Engineer: A tryptophan on a short helix lies at the heart of this site, with other aromatic residues around it. The target is flavin reductase (NADPH) from Hexacorallia: MATAAGLLFPKLVVFGATGPTGLAVVQQALEKGHTVTAVARNPESFPIKQENLEVVKGDIFDVESLVPIIEGKNAVLSCLGFHKGTIFSPTTLYSKSITPITSAMERTGVGRLVCMTGIYTQKDPSNPRLWDWFGRPLARAFINDMVLMENIVMESKICYTIVRPPILTKGPLTETNYVVAEGQSVPRSAWRVSRADVAHFMLKSLQTNEWDNKGVAIAGKK

The starting design is a 65-residue minibinder with two helices: MLKFSKEELEELKEQYDNMFEMFMYQLMDQYENADDDDKEQILRDMYFVEEVMGDIYDLVFANQQ

Here is the predicted structure of the unmutated complex.
Amino acid sequence: MATAAGLLFPKLVVFGATGPTGLAVVQQALEKGHTVTAVARNPESFPIKQENLEVVKGDIFDVESLVPIIEGKNAVLSCLGFHKGTIFSPTTLYSKSITPITSAMERTGVGRLVCMTGIYTQKDPSNPRLWDWFGRPLARAFINDMVLMENIVMESKICYTIVRPPILTKGPLTETNYVVAEGQSVPRSAWRVSRADVAHFMLKSLQTNEWDNKGVAIAGKK
Amino acid sequence: MLKFSKEELEELKEQYDNMFEMFMYQLMDQYENADDDDKEQILRDMYFVEEVMGDIYDLVFANQQ
Repeated sequence: MATAAGLLFPKLVVFGATGPTGLAVVQQALEKGHTVTAVARNPESFPIKQENLEVVKGDIFDVESLVPIIEGKNAVLSCLGFHKGTIFSPTTLYSKSITPITSAMERTGVGRLVCMTGIYTQKDPSNPRLWDWFGRPLARAFINDMVLMENIVMESKICYTIVRPPILTKGPLTETNYVVAEGQSVPRSAWRVSRADVAHFMLKSLQTNEWDNKGVAIAGKK
Repeated sequence: MLKFSKEELEELKEQYDNMFEMFMYQLMDQYENADDDDKEQILRDMYFVEEVMGDIYDLVFANQQ
């Protein structure tokens, strides 16, 4: 059984824990010896049961409910990516969910965050031309809120890593068949990555300072 | 109107395919997780994406020879 020995951030809080990426984070974190607090709307139905896992009810839109959950922990991982409606429907859920999380982190002195947005969230000269011409305008309801989420995180005092995946798949944990790069995308890579490998990178980023205060693109190898 | 080199057209075709796939994957994922009441709108959005992507294809790639 793995232990917390050697972990820079032994005690984790995971938001979005019931989603497929969040579940992978919880499973892999427990296997690495972390103590995990998973935040869920219905803790009793959480599919993982383990001694080092605590599942708690929290309202992600209520800072006061998050403070006692985050207090005393070492790092926060957020896998929230819910969107009511379609990709064409306006949303504020990325920005509205991260705001109370960052506020509670600042109030409790918990200073390490790993969260998710997506490939090409920010405008950049390296972005594909068809994406900037057509994709970004078509997906603006979705992308605008992810941009706001990123800006909230980057303007905070928290040491962050923002993970920017492309298409998320149900593929296996490979640990090695993905690549990362600081920025909006990974050159010459597959335009997809498994959720299990994203979870792997999110946890790996906690073991080094290499990705501190960066937006980091992730993608599968071609 | 727009003229692209052969190399540029190859890059744009890859970008087109990736963008189309990304929209459809996102909509399919939403469809699988949606309440029955929302599924009809998601299907209409899939048709919209197919139609718009066809128009983009014609705009960018037709007449490039």

Analyst: Every structure and every effect on binding here comes from computation, not experiment. Each design is compared with the parent sequence, the best one so far.

Engineer: Binder Y25, on the first helix, rests against target I167. Would Y25H bind better or worse?

Analyst: Neither; the prediction is about the same. Histidine still meets I167, so a smaller ring seems sufficient.

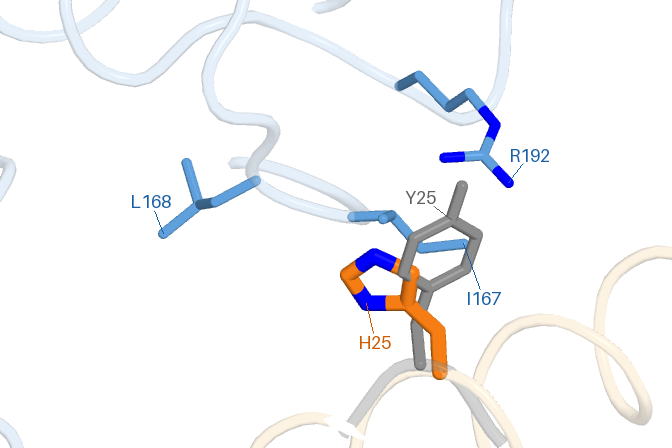
Y25H near target I167, L168 and R192, with the old side chain gray, the new one orange and target residues blue. In every panel, a dashed line is a polar contact in that particular model; the text follows the consensus of the predictions, so the two can differ.

Engineer: Further along, binder D29 forms a salt bridge with target R195. Would you expect D29Q to help?

Analyst: No, predicted engagement seems unaffected. Neutral glutamine only grazes R195, and binder Q30, V52 and V60 also lose contacts. The charge pair apparently contributes little.

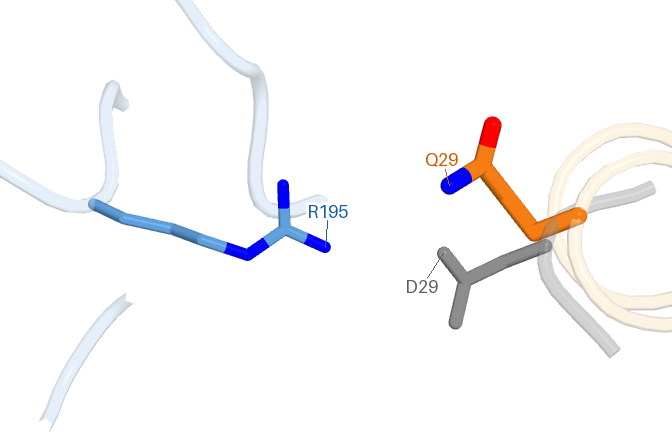
D29Q beside target R195.

Engineer: Binder F4, in the opening loop, leans on target W133. Is F4Y harmful or helpful?

Analyst: Roughly neutral in the model. Tyrosine finds no stable contact, and binder E8 loses its salt bridge to target R129. This end may be only loosely attached.

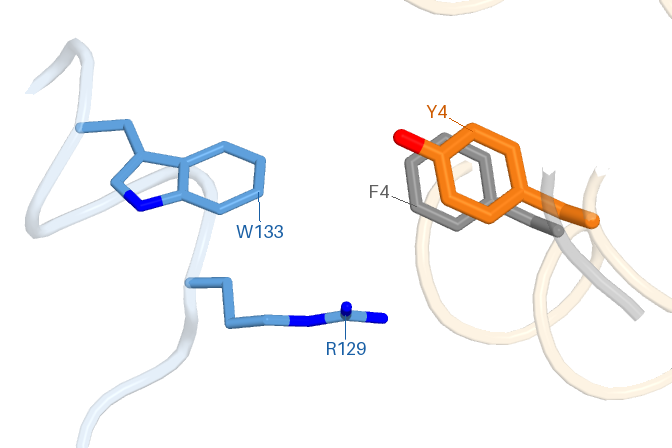
F4Y with target R129 and W133.

Engineer: Binder E32, on the first helix, just brushes target K170. Does E32M weaken the interaction?

Analyst: No, the computed interaction is essentially unaffected. Methionine makes no lasting contact, but there was little to lose.

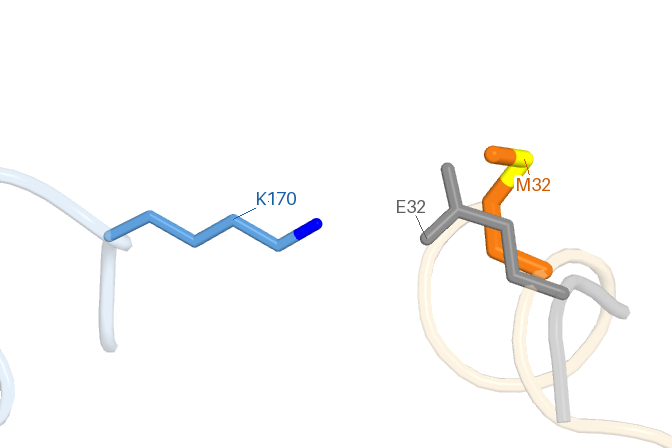
E32M near target K170.

Engineer: Binder E21, midway along that helix, lies against target I167 and pairs with R192. What is the net effect of E21Q?

Analyst: No net effect is predicted. The salt bridge goes and the I167 contact fades, while binder M22 picks up target P166. Solvent may already screen much of that charge attraction.

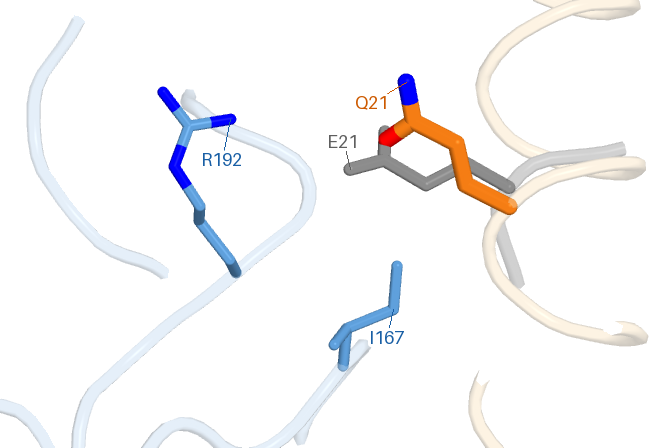
E21Q with target I167 and R192.

Engineer: Binder Y16, also on the first helix, scarcely reaches target L130. I need a design at least as good as the parent sequence. Does Y16F clear that bar?

Analyst: Yes, it is predicted to match it. Phenylalanine skims L130 too, so the hydroxyl seems unnecessary. The bridge from binder E8 to target R129 again drops out without evident cost.

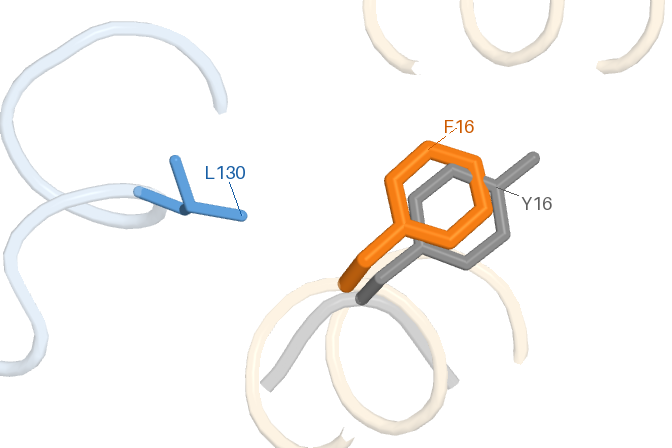
Y16F beside target L130.

Engineer: Binder M22, in the middle of the first helix, sits against target W131, I167 and W191. Would M22Y bind better or worse?

Analyst: Better, by prediction, and it becomes the parent sequence. Tyrosine keeps those partners and also reaches target F142. A broad, rigid ring probably fills this aromatic pocket more fully than flexible methionine.

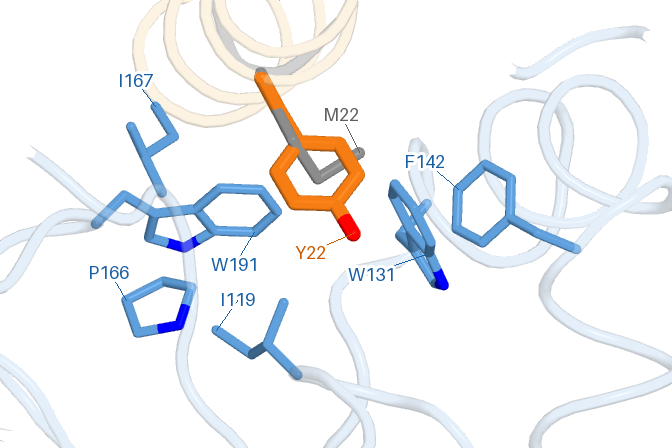
M22Y among target W131, F142, I167 and W191.

Engineer: Next door, binder F23 nestles among target I87, W131, G135, L138 and A139. Would you expect F23L to help?

Analyst: No, it is predicted to hinder engagement, so F23 stays. Leucine only grazes I87, L138 and A139. Binder Y22 also loses target F142, and binder F48 loses target L138. The small glycine and alanine likely leave a hollow that needs the full ring, which may also support neighbouring contacts.

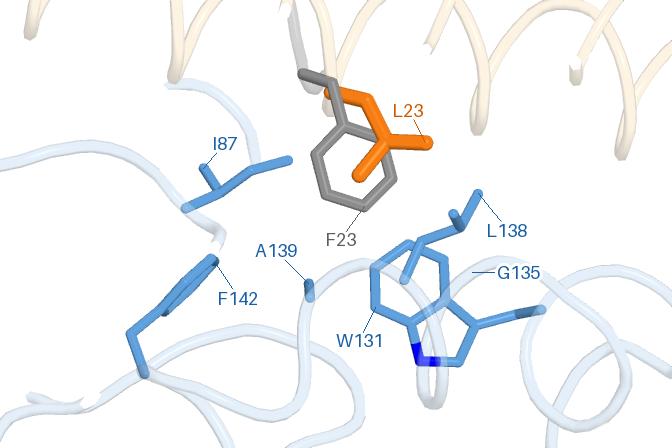
F23L among target I87, W131, G135, L138 and A139.

Engineer: A turn earlier, binder M19 touches target L130, W131, F134 and G135. Is M19V harmful or helpful?

Analyst: Neither; it is modelled as roughly neutral. The shorter valine keeps only W131. The contacts don't explain why losing so much costs so little.

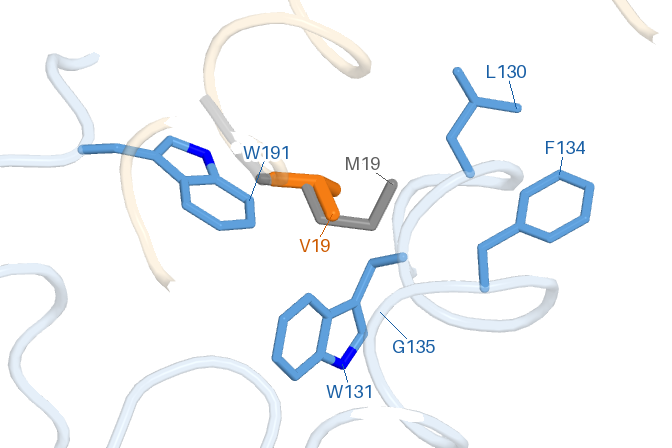
M19V with target L130, W131, F134 and G135.

Engineer: In the current parent sequence, binder Y25 contacts target I167 and T169 and hydrogen bonds to the L168 backbone. Does Y25F weaken the interaction?

Analyst: No, the predicted interaction is essentially unchanged. Phenylalanine lies against I167 and L168 without the hydrogen bond, which may be worth little more than one to water.

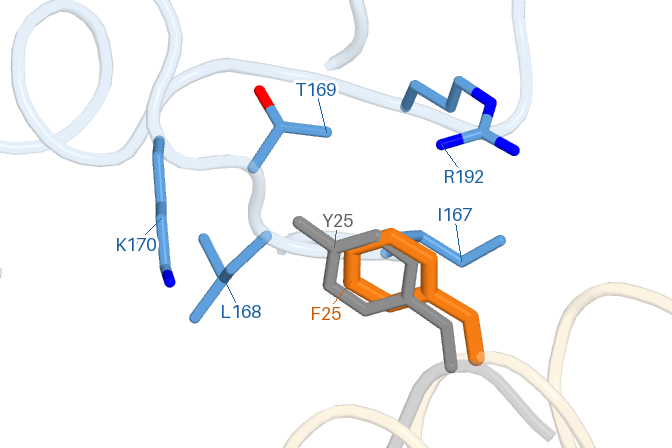
Y25F with target I167, L168 and T169.

Engineer: Binder Q30, late in the first helix, rests on target T86 and hydrogen bonds to the I87 backbone. What is the net effect of Q30I?

Analyst: None is predicted. Isoleucine's side chain cannot make that bond and only brushes target G85 and I87, so this polar contact looks dispensable too.

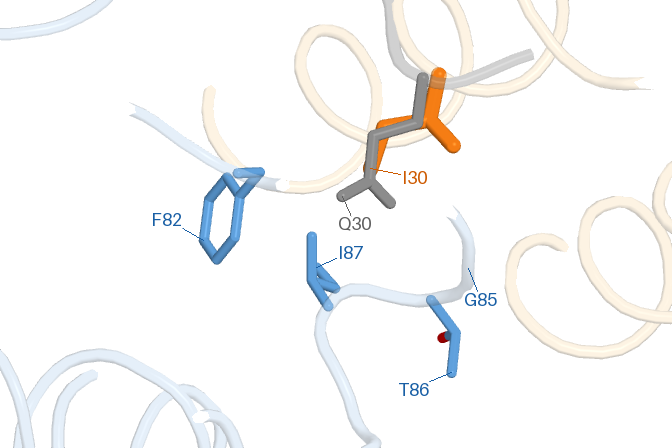
Q30I beside target G85, T86 and I87.

Engineer: Binder L12, early in the first helix, contacts target L130. Does L12F at least equal the parent sequence?

Analyst: Yes, it is predicted to surpass it, so the parent sequence now carries both M22Y and L12F. Phenylalanine spans target R129, L130 and W133, and binder F4 settles against W133 as well. The larger ring probably covers more of this greasy patch and steadies the binder's end.

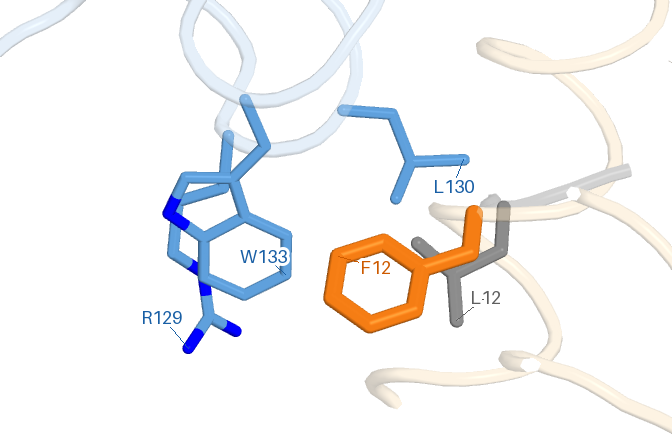
L12F with target R129, L130 and W133.

Engineer: Binder Y25 now lies against target I167, T169 and R192. In this background, would Y25H bind better or worse?

Analyst: About the same again, in the model. Histidine keeps only I167, while binder Q30 gains contact with target I87. Every ring tried here reaches I167, which may be enough.

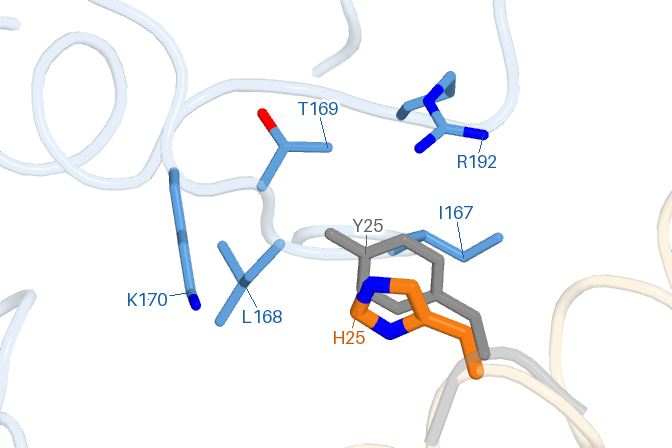
Y25H with target I167, T169 and R192.

Engineer: Binder Q15, on the first helix, touches target P128 and L130 and hydrogen bonds to the L130 backbone. Would you expect Q15E to help?

Analyst: No, computed engagement seems unaffected. Glutamate preserves those contacts, probably because it has a similar shape and can accept the same bond. Binder I42 also gains contact with target T86.

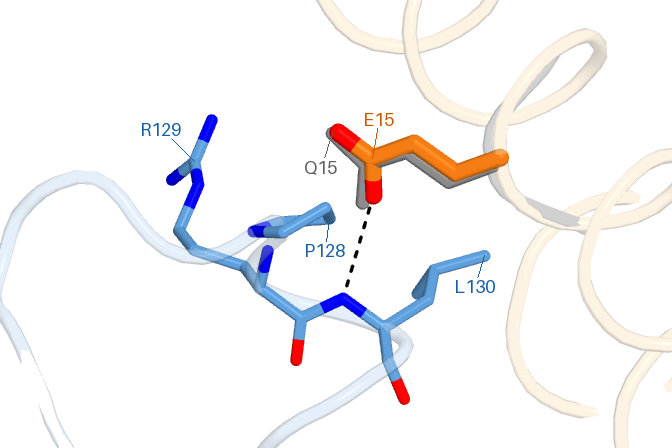
Q15E with target P128, R129 and L130.

Engineer: In the parent sequence, that I42, on the binder's second helix, only skims target T86. Is I42V harmful or helpful?

Analyst: Roughly neutral, by prediction. Valine has no persistent target contact, which suggests the position is peripheral.

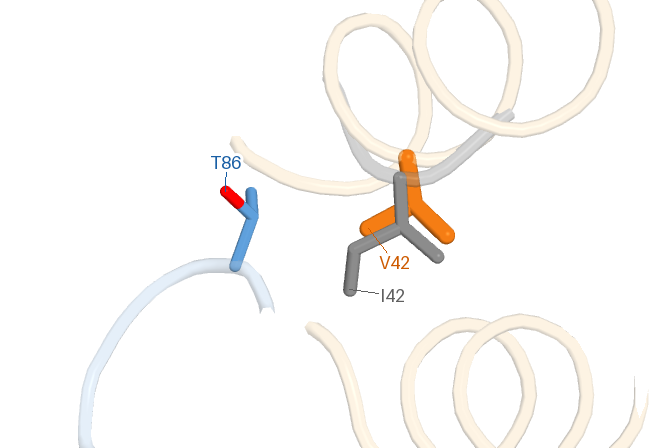
I42V near target T86.

Engineer: Binder D29 now sits just within reach of target K170 and R195. Does D29E weaken the interaction?

Analyst: No, the modelled interaction is essentially unaffected. The longer glutamate forms a salt bridge with R195. As with D29Q, that pairing seems to matter little.

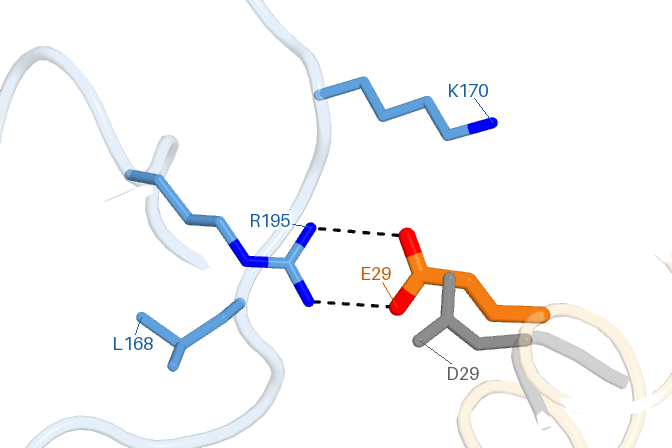
D29E with target K170 and R195.

Engineer: Binder E21 still meets target I167 and bridges to R192. What is the net effect of E21A?

Analyst: No net effect is predicted. Alanine makes only glancing contact with either. Together with E21Q, this suggests the position needs neither charge nor length.

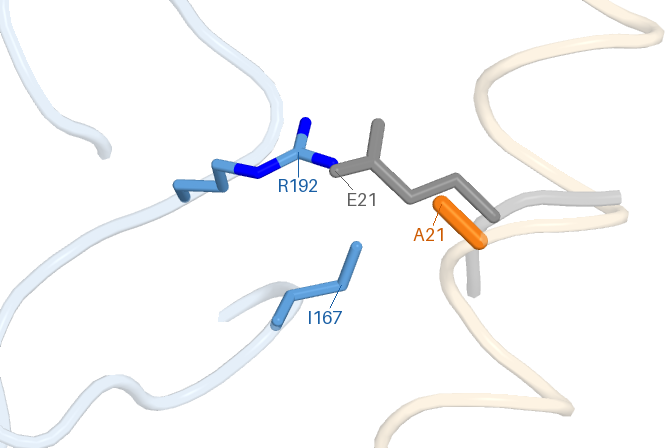
E21A with target I167 and R192.

Engineer: Which design comes out best overall?

Analyst: The one carrying L12F and M22Y. It is predicted to bind better than the start, with a confidently modelled interface: MLKFSKEELEEFKEQYDNMFEYFMYQLMDQYENADDDDKEQILRDMYFVEEVMGDIYDLVFANQQ

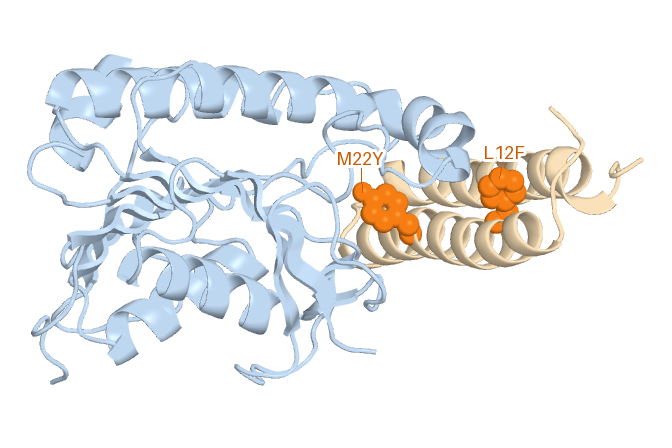
The final complex, with the target pale blue, the binder pale orange and the L12F and M22Y side chains as orange spheres.

Engineer: What does this target want from a binder?

Analyst: The predictions favor aromatic rings on its hydrophobic patches, presented by the first helix. They favor phenylalanine at binder position 12 against target R129, L130 and W133, tyrosine at 22 among target W131, F142, I167 and W191, and phenylalanine at 23 over target G135 and A139.

The second helix adds modelled contacts that no edit tests: binder D45, F48 and V49 meet target F88, while binder I56, L59 and V60 meet target F134.

Binder position 19 tolerates valine, and position 25 accepts each ring tried. Changing charges or polar groups at 15, 21, 29, 30 and 32 makes little predicted difference, so extra salt bridges look unpromising. Nor does an aromatic swap help everywhere, as F4Y and Y16F show. Above all, the predictions argue against giving up the ring at 23, or returning to aliphatic side chains at 12 and 22.